A minibinder against cobalamin adenosyltransferase

The site on this bacterial cobalamin adenosyltransferase posed a problem of mixed chemistry. Aromatic rings and a methionine lay beside loops with exposed backbone groups, with acidic and basic side chains nearby. A partner had to cover the greasy surface without stranding polar groups away from water. The binder was a helical miniprotein of 79 residues. All structures and outcomes described here were computed, and none was measured.

Target sequence: MVMNMDTAKKIIKAAIRHAQENDTLCSVAIVDERGFLVALHRMDRAPIPTVDIARDKAWTAATFRMPSSDIGKFGDPATPGFGFNTQNWNDRLTTIPGGLPIKDGDDIIGGIGVSGGMPEEDVAVCEAALADVTDLC

Starting binder sequence: PTLDELSADFNELMKRVQNDDITLEELKAAAARIEAGLEEIIRNNPKESRIRQAAEAFLFLAKNFFKSAIKLFERELAQ

Modelled complex:
Amino acid sequence: MVMNMDTAKKIIKAAIRHAQENDTLCSVAIVDERGFLVALHRMDRAPIPTVDIARDKAWTAATFRMPSSDIGKFGDPATPGFGFNTQNWNDRLTTIPGGLPIKDGDDIIGGIGVSGGMPEEDVAVCEAALADVTDLC
Amino acid sequence: PTLDELSADFNELMKRVQNDDITLEELKAAAARIEAGLEEIIRNNPKESRIRQAAEAFLFLAKNFFKSAIKLFERELAQ
């Protein structure tokens, strides 16, 4: 399965529904497997910076096949591997929680990024959106 | 090779993949070289050392990138 606009719309609709039910004001971005933006939804009154941050989270998760926060562990002194970081890597790379890969089996078809809530709220929006789409596919 | 050199090589490789400025053969060769360099650092350093732990983390990240990139290129060639 590959990312397309119809799938991105379904994922965003599920993400926004969860965000509304939990009073999370956010932007949601969907990227394809190359990290190119497919769709973005900024909820009314979501702060403007959340647009770019959501896109960066989605890009990161798609590119590295892992939650964006997993990359952040490498900058934490308490984490194994401290001292390795992603300095000088792509400008879109972010370690902020709220990006998850979109998978079809073992394949990455894209990424979702959510920004605007607390870190755990942004992740919950991602998880809820993907649970709905994965069950329908 | 040093971690800094491998990191610069990896960053350049990611840019080339994003810009479609690399062939599948070149991508596979570069990936193998970076993995071999990281594996050498891992072999040559104690398990609890920072440099080995950093190389292991880097290798994990790099392998995830290569897996997706190579699959994408292979799928495009099959079309």
């Amino acid at each position: 399965m590959v990312m397309n606009m119809d799938t991105a719309k379904k994922i965003i609709k599920a993400a926004i529904r969860h965000a509304q039910e939990n009073d999370t004001l956010c932007s949601v971005a969907i990227v394809d497997e190359r990290g190119f933006l497919v769709a973005l939804h900024r909820m009314d009154r979501a702060p403007i910076p959340t647009v770019d941050i959501a896109r960066d989270k989605a890009w990161t998760a798609a590119t590295f096949r892992m939650p964006s926060s997993d990359i952040g562990k490498f900058g934490d002194p308490a984490t194994p591997g401290f001292g390795f970081n992603t300095q000088n890597w792509n400008d879109r790379l972010t370690t902020i929680p709220g990006g998850l890969p979109i998978k079809d089996g073992d394949d990455i078809i894209g990424g979702i990024g959510v920004s605007g809530g607390m870190p755990e709220e942004d992740v919950a929006v991602c998880e809820a959106a993907l649970a709905d789409v994965t069950d329908l596919c | 090779p040093t971690l800094d050199e491998l990191s610069a090589d990896f960053n350049e490789l990611m840019k080339r993949v994003q810009n479609d400025d690399i062939t599948l053969e070149e991508l596979k060769a570069a990936a193998a070289r970076i993995e071999a360099g990281l594996e050498e650092i891992i072999r040559n350093n104690p398990k609890e050392s920072r440099i080995r732990q950093a190389a292991e983390a880097f290798l994990f990240l790099a392998k995830n990138f290569f897996k997706s990139a190579i699959k994408l290129f292979e799928r495009e060639l099959a079309q």

In the starting model, the binder met the target with its first and third helices. Each candidate carried one replacement and was compared with the parent sequence, meaning the best design up to that point.

Phe65Leu was a predicted loss for binding. In the parent sequence, this third-helix phenylalanine rested against the target's Thr63. With leucine, the binder could not be placed reliably on the target, so there were no new contacts to read. Leucine is hydrophobic too, which suggested that the size or flat shape of the ring mattered. Phe65 stayed.

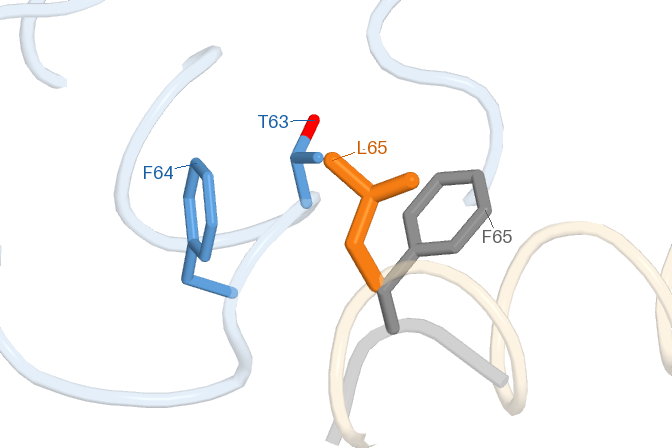
Phe65Leu is shown with the old side chain in gray, the new one in orange, and target residues Thr63 and Phe64 in blue. The close-ups each come from a single predicted structure, whose polar contacts are dashed; the discussion ignores those that don't recur across predictions.

The Gln18Tyr variant was predicted to bind the target about as well as the parent sequence. Gln18, on the first helix, had formed a hydrogen bond with the target's Asn90, whereas tyrosine lay against the target's Phe36. The binder's Asn11 also lost its hydrogen bond to the backbone of target Asn88. The new aromatic packing may have roughly paid for the lost polar contacts, and the replacement was not kept.

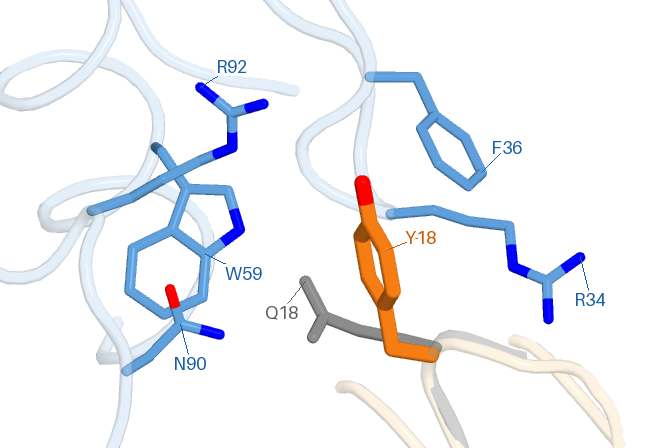
Gln18Tyr is shown with target residues Arg34, Phe36, Trp59, Asn90 and Arg92.

With Asn11Lys built into the binder, the target was expected to find it a tighter partner. Lysine preserved this first-helix position's hydrogen bond to the backbone of target Asn88 and its contact with target Trp89, and it now packed against Asn88 as well. Its longer hydrocarbon stem probably let it lie along the loop while still donating a hydrogen bond. Elsewhere, binder Gln53 reached target Pro80, and binder Lys67 lost its salt bridge to target Asp106. Lys11 entered the parent sequence.

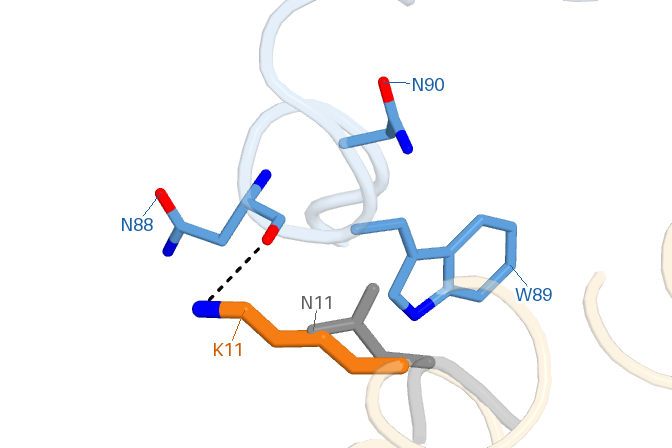
Asn11Lys is shown beside the target's Asn88, Trp89 and Asn90.

Once Phe60Asp was introduced, the modelled binder held the target more loosely. The third-helix phenylalanine had packed against the target's Met66, but aspartate made no lasting contact. Methionine pairs well with aromatic rings and offers a short carboxylate little in exchange for its water, which was the likely reason. Phe60 was retained.

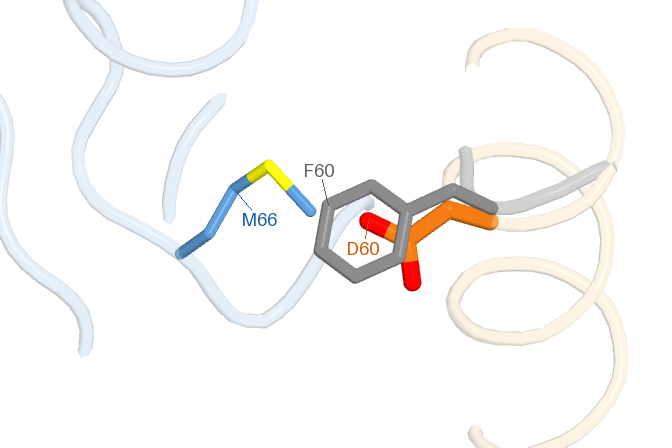
Phe60Asp is shown beside the target's Met66.

The computed effect of Leu72Asp on binding was neutral. Leu72, late in the third helix, had leaned on the target's Glu33 and Arg34. Aspartate still touched Arg34 and formed a salt bridge with it, but also brought its negative charge close to Glu33, so attraction and repulsion may have cancelled. Binder Val17 and Phe60 gained contacts with target Arg34 and Phe74, respectively, while binder Asn64 exchanged packing against target Met66 for a hydrogen bond to the backbone of target Phe64. The parent sequence was unchanged.

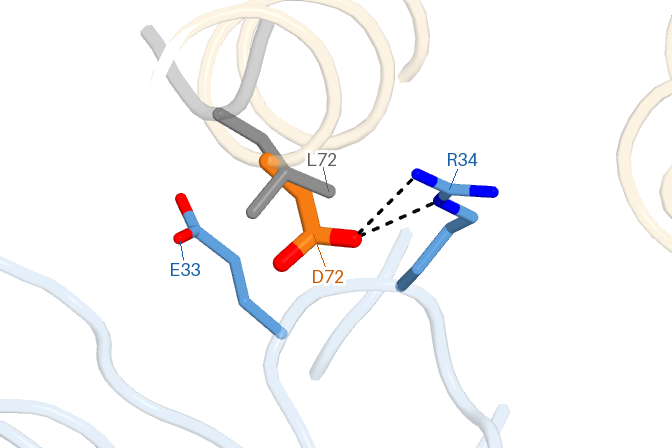
Leu72Asp is shown with the target's Glu33 and Arg34.

The Gln53Arg replacement was neutral with respect to predicted affinity. Gln53, early in the third helix, had touched the target's Pro80. Arginine found no consistent partner, although binder Phe60 picked up a contact with target Phe74. The Pro80 contact therefore seemed either minor or easily offset, and the candidate was set aside.

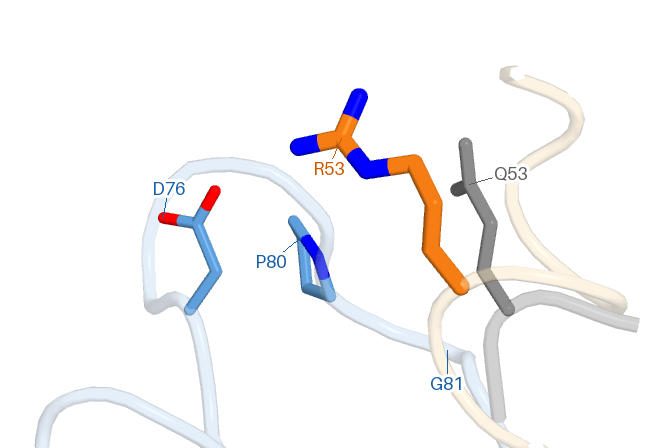
Gln53Arg is shown with target residues Asp76, Pro80 and Gly81.

Phe58Trp was a loss for modelled binding. In the parent sequence, this third-helix ring nestled against the target's Phe84 and Trp89. The tryptophan variant gave no trustworthy bound arrangement. A plausible reading was that the larger indole did not fit a space already bounded by aromatic rings. Phe58 stayed.

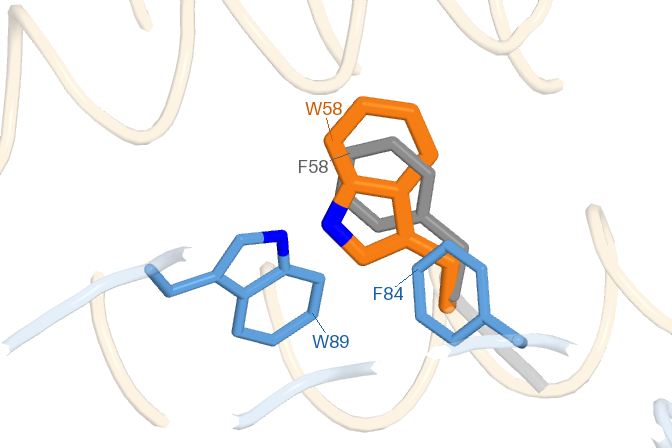
Phe58Trp is shown beside the target's Phe84 and Trp89.

The Glu76Asp variant was predicted to bind the target better. Near the end of the binder's third helix, both glutamate and aspartate formed a salt bridge with the target's Arg34, while binder Asp20 lost its own bridge to that arginine. The shorter side chain may have held the charge in place at less cost in flexibility, but the contacts alone did not explain the gain. Asp76 joined Lys11 in the parent sequence.

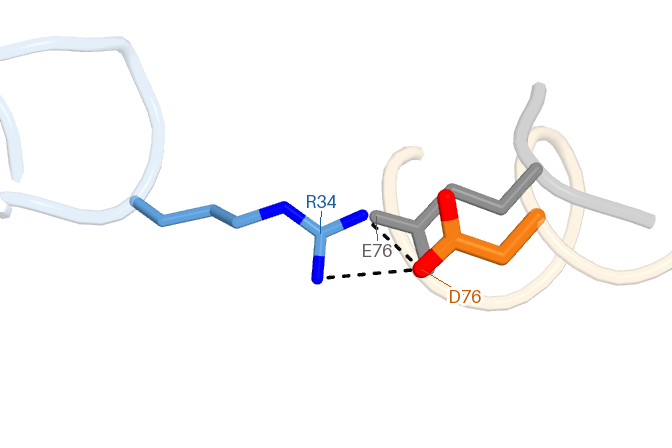
The binder's Glu76Asp is shown beside the target's Arg34.

When Phe58Trp was built into this updated parent sequence, the target was expected to find the binder a far looser partner. Phenylalanine had again been lying against target Phe84 and Trp89, and tryptophan again left the complex without a dependable structure. Seeing this in both backgrounds strengthened the inference that the position had little spare room. The replacement was dropped.

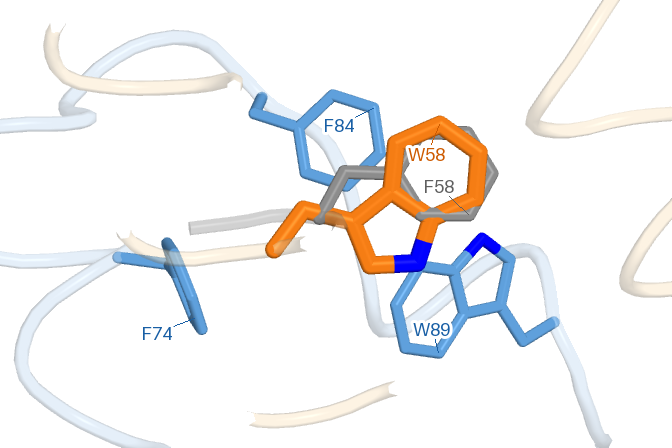
Phe58Trp is shown with target residues Phe74, Phe84 and Trp89.

Once Phe10Trp was in place, the binder was predicted to hold the target far more loosely. Phe10 projected from the first helix onto the target's Phe64 and Trp89, and with tryptophan no convincing binding mode emerged. As at position 58, being aromatic was apparently insufficient, and the extra bulk may have kept the helix from seating. Phe10 remained.

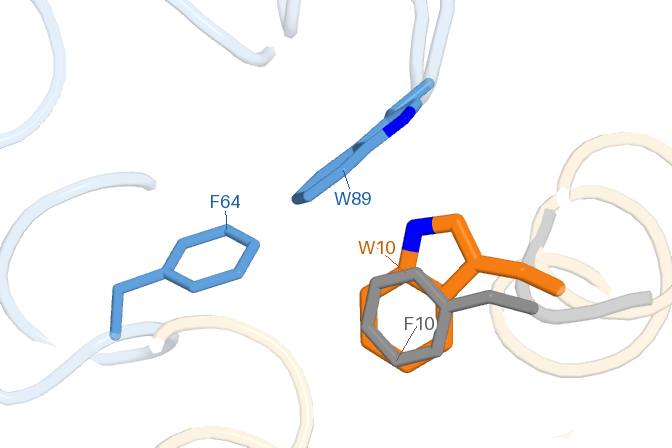
Phe10Trp is shown beside the target's Phe64 and Trp89.

The effect of Phe65Gln on computed binding was severely detrimental. In this parent sequence, the binder's ring contacted both Thr63 and Phe64 of the target, but the glutamine variant could not be positioned with any confidence. A flexible, polar amide was probably a poor substitute for a broad nonpolar face. The candidate was discarded.

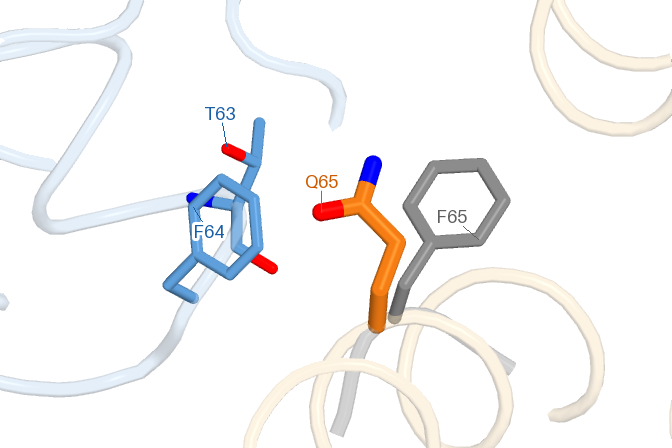
Phe65Gln is shown with the target's Thr63 and Phe64.

The Ala54Gln replacement enhanced predicted affinity for the target. Alanine, early in the third helix, had only grazed the target's Gly81 and Phe84. Glutamine packed against both and formed a hydrogen bond with the backbone of target Phe82. Loops often leave backbone groups available for pairing, and glutamine appeared to have the length to reach one while filling the gap. Gln54 was carried forward with Lys11 and Asp76.

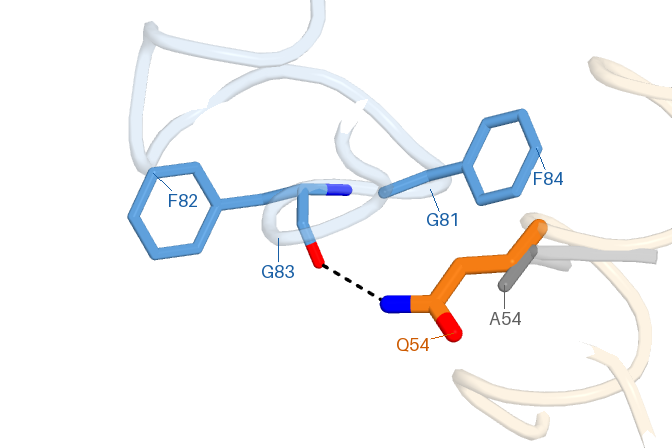
Ala54Gln is shown with target residues Gly81, Phe82, Gly83 and Phe84.

Leu72Phe was a predicted loss for binding. Like leucine, phenylalanine lay against the target's Glu33 and Arg34, and its backbone added a hydrogen bond to Glu33. Binder Ser68 gained contacts with target Arg65 and the backbone of target Ala62, and binder Asp20 regained its salt bridge to Arg34. However, binder Asp76 lost its bridge to that arginine, and binder Lys11 no longer packed against target Asn88. The larger ring may have crowded this charged patch and shifted the binder, at a cost the new contacts did not repay. The replacement was not kept.

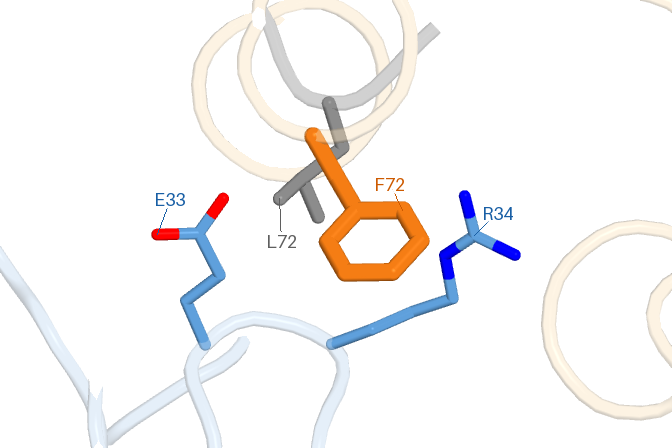
Leu72Phe is shown beside the target's Glu33 and Arg34.

The Phe65Ala variant was predicted to bind the target far worse. Alanine still touched target Phe64 but no longer reached target Thr63. The change also spread to the first helix, where binder Met14 came away from target Phe64 and Trp89. New polar contacts from binder Asp20, Asn64 and Arg75 did not compensate. Together with the leucine and glutamine results, this suggested that the full ring both covered the target and supported neighbouring packing. Phe65 was retained.

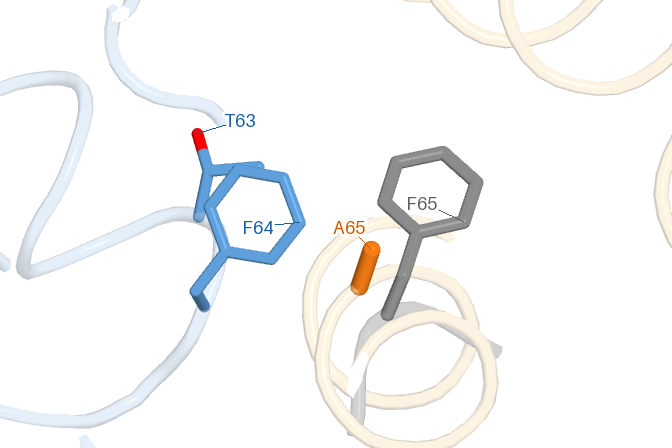
Phe65Ala is shown with the target's Thr63 and Phe64.

With Leu72Gly built into the binder, the target was expected to find it a tighter partner. Glycine scarcely brushed the target's Glu33 and Arg34, where leucine had packed. The gains appeared elsewhere: binder Gln18 met target Arg92, and binder Asp20, in a loop, formed a salt bridge with target Arg34 and rested against target Phe36. Glycine usually costs a helix some stability, but removing the side chain may have let the surfaces settle together. That reading fitted the loss with bulky phenylalanine and the neutral result with aspartate, which was smaller than leucine but faced a like charge. Gly72 entered the parent sequence.

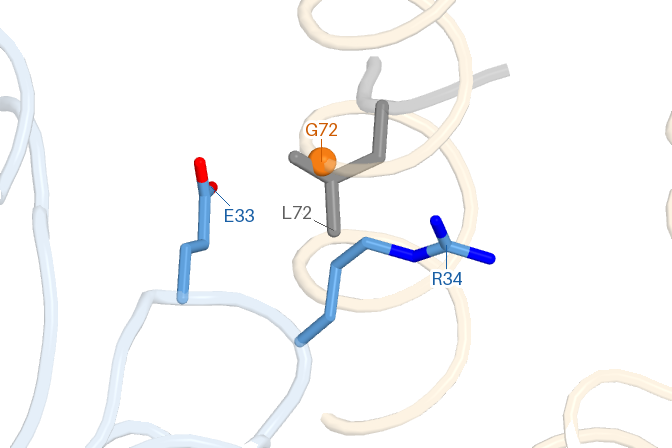
Leu72Gly is shown beside the target's Glu33 and Arg34.

Once Gln18Tyr was introduced into this background, the modelled binder held the target more loosely. Glutamine had been hydrogen bonded to target Asn90 while lying against target Arg92. Tyrosine packed against Arg92 and hydrogen bonded to it, but gave up Asn90, and binder Phe65 lost contact with target Trp59. The same replacement had been neutral earlier, when tyrosine found target Phe36, so its cost seemed to depend on the surrounding interface. Gln18 stayed.

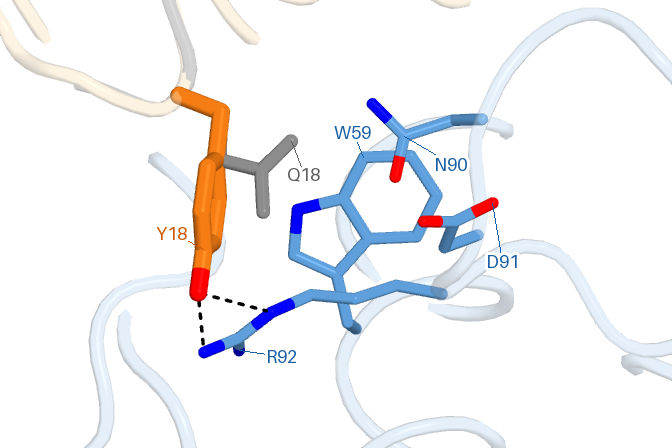
Gln18Tyr is shown with target residues Trp59, Asn90, Asp91 and Arg92.

The best design overall was Asn11Lys + Ala54Gln + Leu72Gly + Glu76Asp. Its predicted binding was far better than that of the starting sequence, and its interface was modelled with confidence.

Final binder sequence: PTLDELSADFKELMKRVQNDDITLEELKAAAARIEAGLEEIIRNNPKESRIRQQAEAFLFLAKNFFKSAIKGFERDLAQ

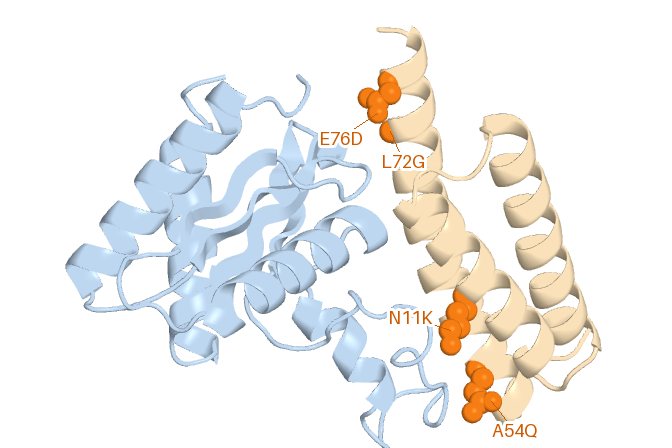
The final complex is shown with the target in pale blue, the binder in pale orange, and the side chains that differ from the start as orange spheres.

Taken together, the predictions favored a hydrophobic centre built on phenylalanines at binder positions 10, 58 and 65, facing the target's Trp59, Thr63, Phe64, Phe84 and Trp89, with binder Phe60 covering target Met66. Binder Met14 and Leu61 also packed into this centre, although neither was varied. The changes to avoid were enlargement to tryptophan at 10 or 58, loss of the ring at 65, and aspartate at 60.

Around that centre, the predictions favored polar binder side chains long enough to pack and hydrogen bond at once: lysine at 11 for the backbone of target Asn88, glutamine at 54 for the backbone of target Phe82, and glutamine at 18, where tyrosine was at best neutral, for target Asn90 and Arg92. Beside the target's Glu33 and Arg34, they favored the short acid aspartate at binder position 76 and open space at position 72, with glycine preferred and a bulky ring best avoided.